# Interface mutations in a minibinder against PpsA

The binder covers a surface of helices and adjoining loops on phthiocerol/phenolphthiocerol synthesis polyketide synthase type I PpsA. This surface combines exposed aliphatic and aromatic side chains with serine, threonine and several acidic residues. The 93-residue minibinder meets it with its third and fourth helices.

Target sequence: MAKNISAEEAQKWLIEEIAQRVGVAPSEVPADQYFDELDLDSTQALIIAGEMESWLGFELGTTALWYHPTIEALAAHIAEESQKHTAAA

Starting binder sequence: SNKSLDDLVAEAVDKLENAPDSEKFTSVRAILKANDDAKQNMDVLSVLADKYMGKAVEIRKKREKADSEELDKEMEKTMALLKVLRKLIEEFQ

Predicted structure:
Amino acid sequence: MAKNISAEEAQKWLIEEIAQRVGVAPSEVPADQYFDELDLDSTQALIIAGEMESWLGFELGTTALWYHPTIEALAAHIAEESQKHTAAA
Amino acid sequence: SNKSLDDLVAEAVDKLENAPDSEKFTSVRAILKANDDAKQNMDVLSVLADKYMGKAVEIRKKREKADSEELDKEMEKTMALLKVLRKLIEEFQ
Repeated sequence: MAKNISAEEAQKWLIEEIAQRVGVAPSEVPADQYFDELDLDSTQALIIAGEMESWLGFELGTTALWYHPTIEALAAHIAEESQKHTAAA
Repeated sequence: SNKSLDDLVAEAVDKLENAPDSEKFTSVRAILKANDDAKQNMDVLSVLADKYMGKAVEIRKKREKADSEELDKEMEKTMALLKVLRKLIEEFQ
């Protein structure tokens, strides 16, 4: 089920999910650093990616994390893609 | 168990890189199911995730230096493998 998601909602979701898994407060999650520079191991990162797509109700393109490799950039991309999937419904 | 972590990883890498796309998930799943050691299976998946996440990071770094259609294709293949690994992790965790 696709959602119409704002960049602010997507950024909040990503920050809160990452903070929980890393064990820090949401205010300590840097939204402007590359995902690979966060303190996540690779299996946690893949699990979060799956949970994110379930929350969104659609899959992101295979290159999304490559072109949008920070929480800020990915959240903006999610908002743009969300509008496309909501409009197609 | 007769197989080491390294042996299982090598078998799985062979399937991920050389099997037809439609068979990659089921081929690696079969390797892990035949290995009756749940902790070792998760260790195998963790090593594989590290390998292909590391590859994706290196591709991104090279791509930042210059446009490359070859690197774009390599990234697409790597992300597809990571999607296979995500599904395996979800099943075996």

All structures and binding effects described here come from computation, not from measurement. Each step is compared with the baseline, the best design up to that point, and every mutation is in the binder.

## Step 1. I89->S

With I89->S, predicted binding goes down. Binder I89, on helix 4, rests against target T43, L46 and I47, whereas serine reaches only I47. A small polar side chain probably leaves this largely hydrophobic patch poorly covered. Isoleucine is retained.

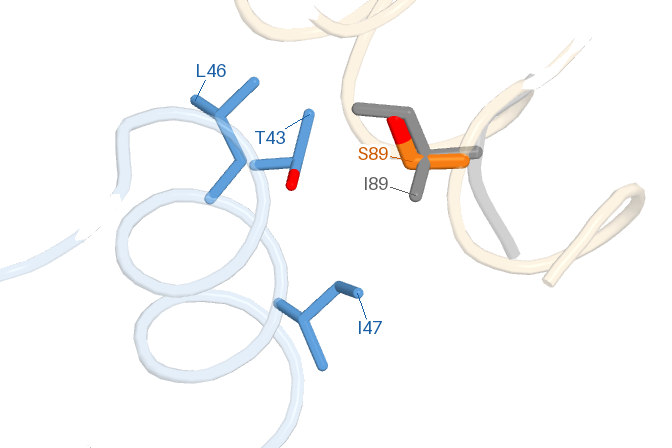
I89->S beside target T43, L46 and I47, with the old side chain in gray, the new one in orange and target residues in blue. The close-ups each come from a single predicted structure, whose polar contacts are dashed; a bond that most other predictions lack is treated as absent in the text.

## Step 2. A49->Q and E64->V

Together, A49->Q and E64->V are a large loss for modelled binding. On binder helix 3, A49 sits against target S42 and E64 hydrogen-bonds to target Y34. The variant cannot be placed reliably on the target, so its contacts are unknown. Glutamine may be too bulky for the space beside target S42, although it is not tested alone. Neither mutation is kept.

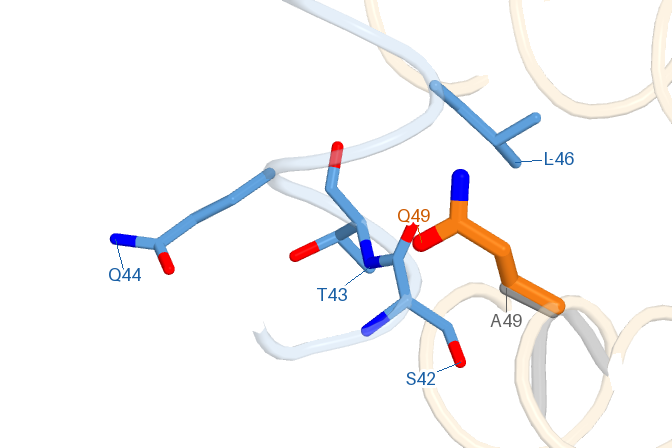
A49->Q, with the variant overlaid on the baseline pose, near target S42, T43, Q44 and L46.

## Step 3. E64->I and D72->S

The computed effect of E64->I with D72->S on binding is essentially null. Isoleucine gives up the hydrogen bond to target Y34, and serine on helix 4 loses a glancing contact with target Y67. Meanwhile, binder V57 gains contact with target W66, and binder R63 both lies against and hydrogen-bonds to target Y67. These changes may offset one another. The baseline stands.

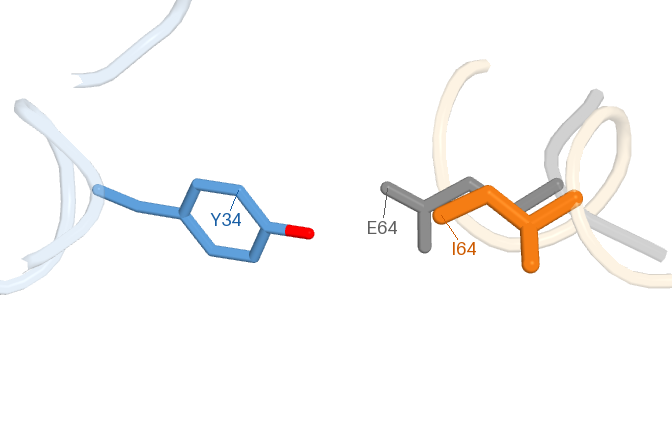
E64->I beside target Y34.

## Step 4. E64->Y

E64->Y is expected to leave the binder holding the target about as tightly. The hydrogen bond to target Y34 again disappears, and the new ring finds no lasting partner. Taken with step 3, this suggests that the bond contributes little. Glutamate stays.

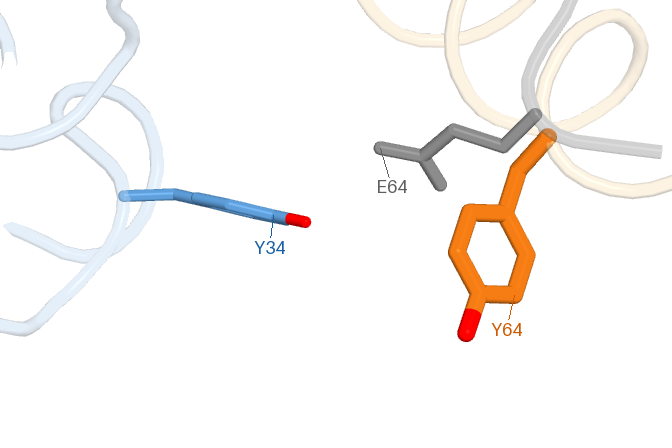
E64->Y beside target Y34.

## Step 5. D50->I

Per the model, D50->I sharply lowers affinity for the target. Binder D50, on helix 3, hydrogen-bonds to target S42, which isoleucine only grazes. A hydrocarbon side chain cannot accept a hydrogen bond, so the mutation probably removes an important polar anchor. Aspartate is retained.

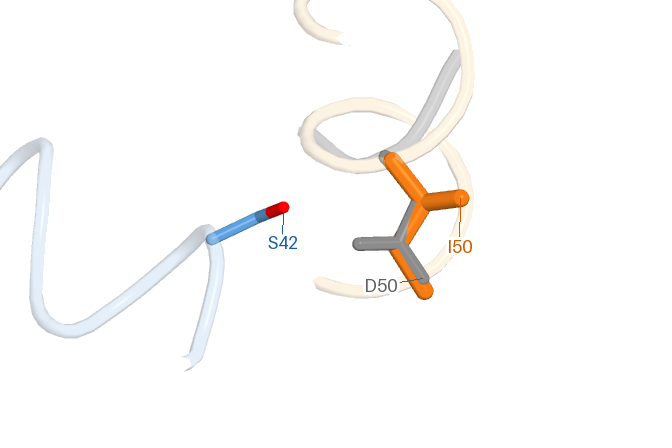
D50->I beside target S42.

## Step 6. M53->W and R86->Q

With M53->W and R86->Q in place, the binder is predicted to outperform the baseline. On helix 3, methionine contacts only target S42, while the broad indole spans target S42, A45, L65 and W66. On helix 4, glutamine keeps arginine's contacts with target L46 and G50, adds target A49, and replaces the salt bridge to target E53 with a hydrogen bond.

Elsewhere, new hydrogen bonds join binder S46 to target T43 and the backbone of binder D50 to target S42. Binder K83 switches its salt bridge from target E59 to E53, and binder I89 loses contact with target T43. Fuller packing plausibly explains the gain, though this step does not separate the mutations. Both enter the baseline.

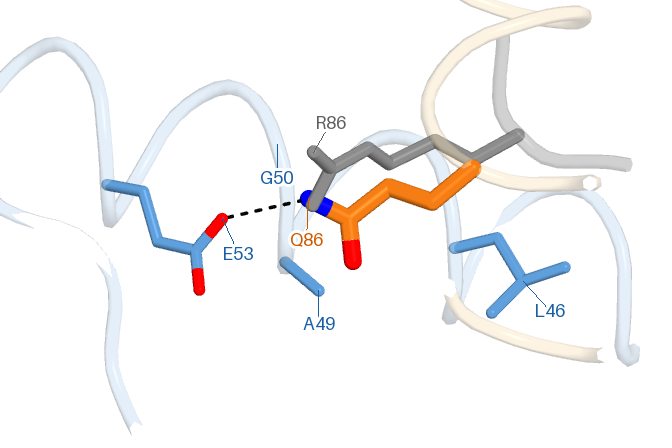
R86->Q beside target L46, A49, G50 and E53.

## Step 7. W53->L

Computed binding falls with W53->L. Leucine still meets target S42 but does not reach A45, L65 or W66. The hydrogen bonds from binder S46 and the D50 backbone disappear, as does contact between binder K83 and target T62, although binder I89 regains target T43. This single mutation suggests that position 53 needs the reach of a large ring as well as hydrophobicity. Tryptophan stays.

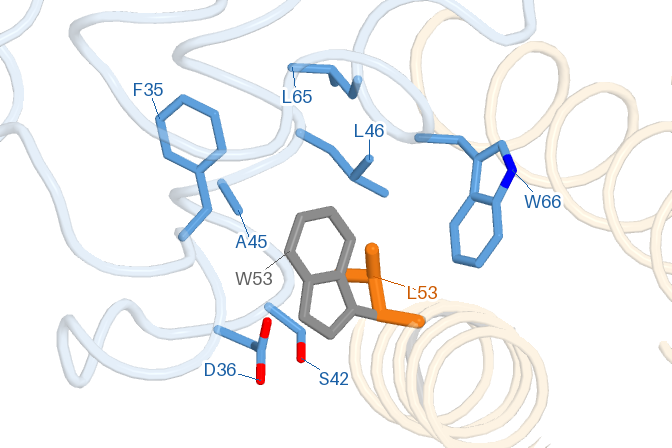
W53->L among target F35, D36, S42, A45, L46, L65 and W66.

## Step 8. R60->G and K87->I

The pair R60->G and K87->I is a heavy loss for predicted binding. Binder R60, on helix 3, lies against target Y34 and W66 and forms a salt bridge with target D36, while glycine merely brushes W66. On helix 4, isoleucine abolishes the salt bridge from binder K87 to target E59.

Binder K61 takes over the pairing with target D36, but binder Q86 loses its hold on target A49 and E53. Removing two positive charges opposite acidic residues is a likely cause, and glycine may also loosen the helix. Both mutations are discarded.

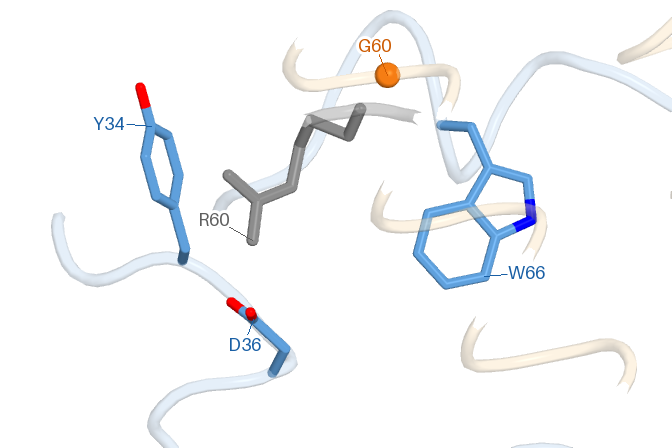
R60->G beside target Y34, D36 and W66.

## Step 9. A80->T and Q86->K

The modelled effect of A80->T with Q86->K on binding is strongly unfavorable. Binder position 80, on helix 4, only skims target T62 with either side chain. Lysine at 86 keeps contact with target A49 and G50 and forms a salt bridge with target E53, but leaves target L46. Binder K83 and K87 lose their bridges to target E53 and E59, respectively. The added charge may disturb these neighboring lysines, though a cost from threonine cannot be excluded. The baseline is unchanged.

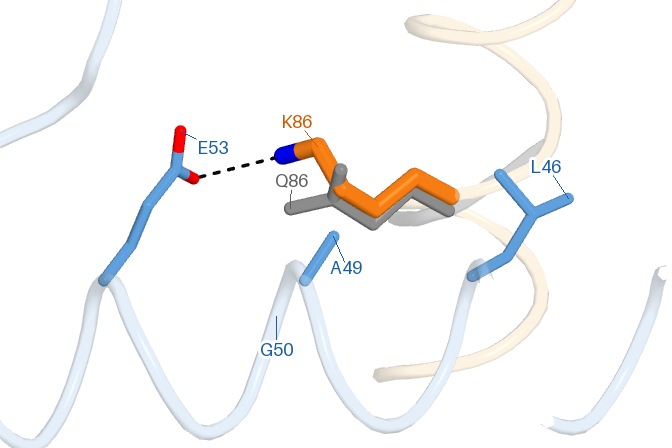
Q86->K beside target L46, A49, G50 and E53.

## Step 10. M79->G

M79->G is expected to leave the binder holding the target more tightly. Methionine on helix 4 contacts target T63 and W66, whereas glycine makes only marginal contact with target T62. Binder W53 now reaches target L46, binder R63 meets target Y67, and binder R60 shifts from target W66 to P69. Removing bulk may let the surrounding surfaces settle together, outweighing glycine's usual cost in a helix. The mutation is carried forward.

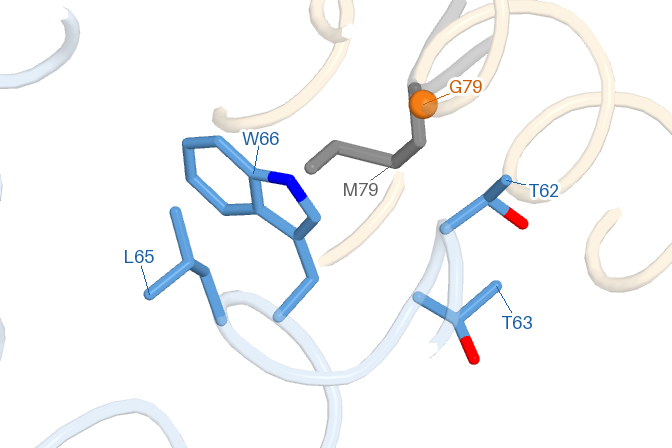
M79->G beside target T62, T63, L65 and W66.

## Step 11. S46->P and A49->T

According to the model, S46->P with A49->T probably lowers affinity. Proline removes the hydrogen bond from binder S46 to target T43 and may distort helix 3. Threonine keeps alanine's contact with target S42 and adds target L46, but the extra contact does not rescue the pair. Neither mutation is kept.

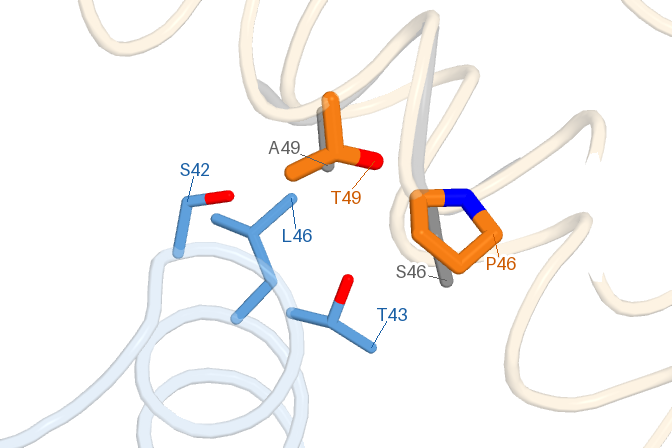
A49->T and S46->P beside target S42, T43 and L46.

## Step 12. R60->A and E76->W

Carrying R60->A and E76->W, the binder is predicted to fall far short of the baseline. Alanine loses the salt bridge to target D36 and the packing against target Y34 and P69. On helix 4, tryptophan scarcely reaches target T63, which glutamate contacts. Binder K83 also loses a hydrogen bond to the backbone of target L60, and binder K87 its bridge to target E59. As in step 8, the result points to binder R60 without isolating it. Both mutations are dropped.

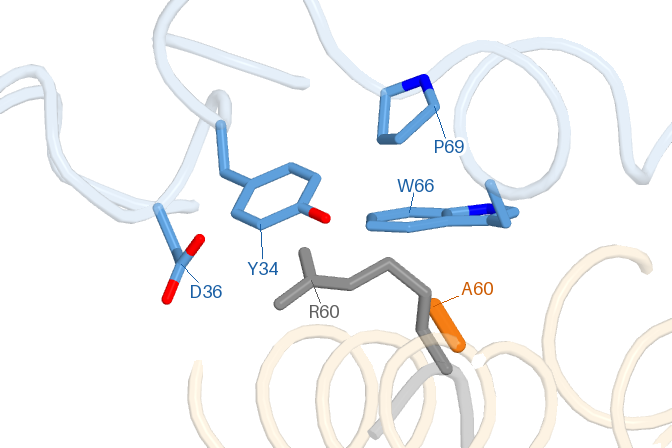
R60->A beside target Y34, D36, W66 and P69.

## Step 13. W53->V and G79->S

Modelled binding goes down with W53->V and G79->S. Valine retains target S42 and W66 but loses A45 and L46, and the hydrogen bonds from binder S46 and the D50 backbone vanish, as in step 7. Serine nestles against target T62 and T63 and hydrogen-bonds to the T62 backbone and to target W66. These additions apparently cannot make up for the missing indole, and serine's own effect is unresolved. The baseline stands.

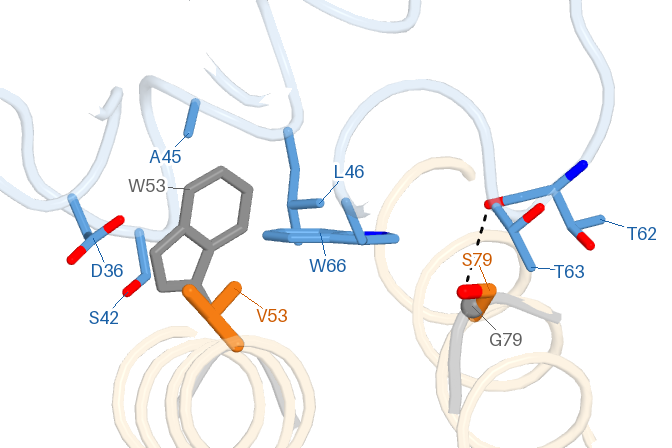
W53->V and G79->S among target D36, S42, A45, L46, T62, T63 and W66.

## Step 14. R63->H and D67->G

R63->H with D67->G is computed to be roughly binding-neutral. Histidine on helix 3 leans on target Y67 as arginine does, and binder position 67 lies in a loop with no persistent target contact before or after. The preserved packing probably explains the tolerance. Neither mutation is adopted.

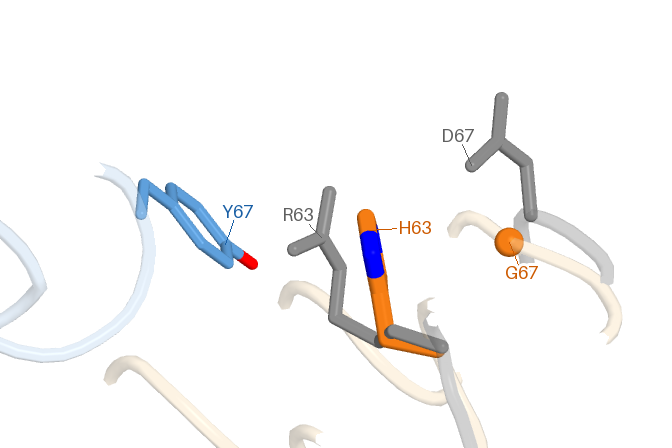
R63->H and D67->G with target Y67.

## Step 15. A49->R and D50->L

The predicted effect of A49->R with D50->L on binding is severely unfavorable. In the baseline, binder A49 abuts target S42, and binder D50 hydrogen-bonds to that serine through both side chain and backbone. The variant has no dependable bound arrangement. Crowding and loss of the polar anchor are both plausible causes, in line with steps 2 and 5. Alanine and aspartate remain.

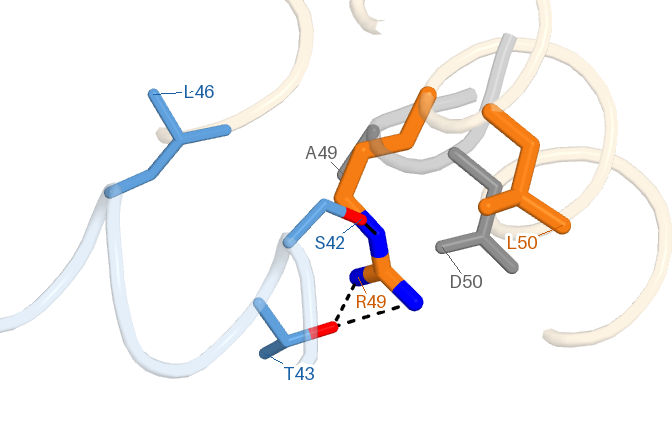
A49->R and D50->L near target S42, T43 and L46.

## Step 16. K87->R

K87->R is expected to leave binding about as tight as before. Lysine forms a salt bridge with target E59, while arginine keeps the charge but makes no stable contact. That particular bridge therefore seems dispensable, at least while the position stays positive. Lysine is retained.

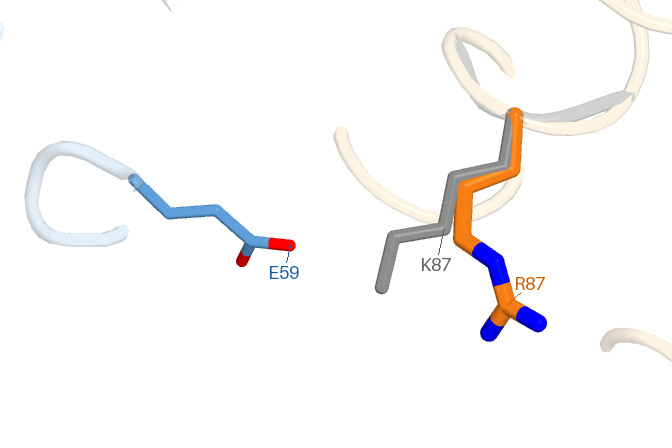
K87->R beside target E59.

## What the predictions favor against PpsA

The best design is the one from step 10, which carries M53->W, M79->G and R86->Q. Its predicted binding is far better than that of the starting design, and its interface is modelled with confidence.

Final binder sequence: SNKSLDDLVAEAVDKLENAPDSEKFTSVRAILKANDDAKQNMDVLSVLADKYWGKAVEIRKKREKADSEELDKEMEKTGALLKVLQKLIEEFQ

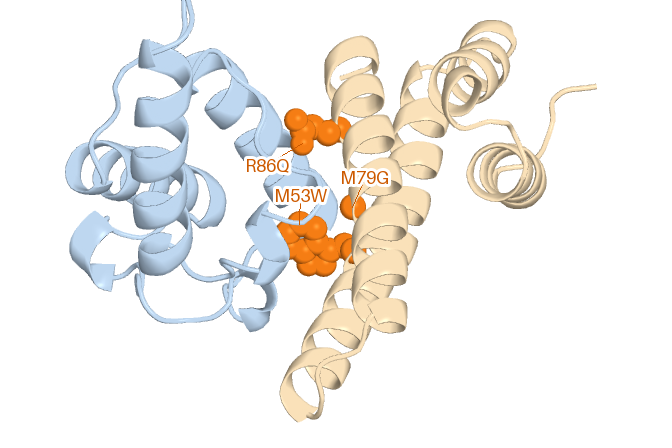
The final complex, with the target in pale blue, the binder in pale orange and side chains that differ from the start as orange spheres.

On binder helix 3, the predictions favor tryptophan at 53 to cover target S42, A45, L46 and W66, and aspartate at 50 to hydrogen-bond to target S42. Paired mutations also support, less directly, serine at 46 facing target T43, a small residue at 49, and arginine at 60 to pair with target D36.

On binder helix 4, they favor glycine over methionine at 79 and a hydrophobic side chain such as isoleucine at 89, over target T43, L46 and I47. The best design engages target E53 with neutral glutamine at 86 and lysine at 83. Binder positions 63, 64, 67, 72 and 87 appear to allow some variation.

The changes to avoid are smaller aliphatic residues at binder position 53, hydrophobic ones at 50 and a small polar one at 89. Added bulk at 49, proline at 46, truncation at 60 and lysine at 86 also accompany weaker predicted binding, although each is tested only alongside another mutation.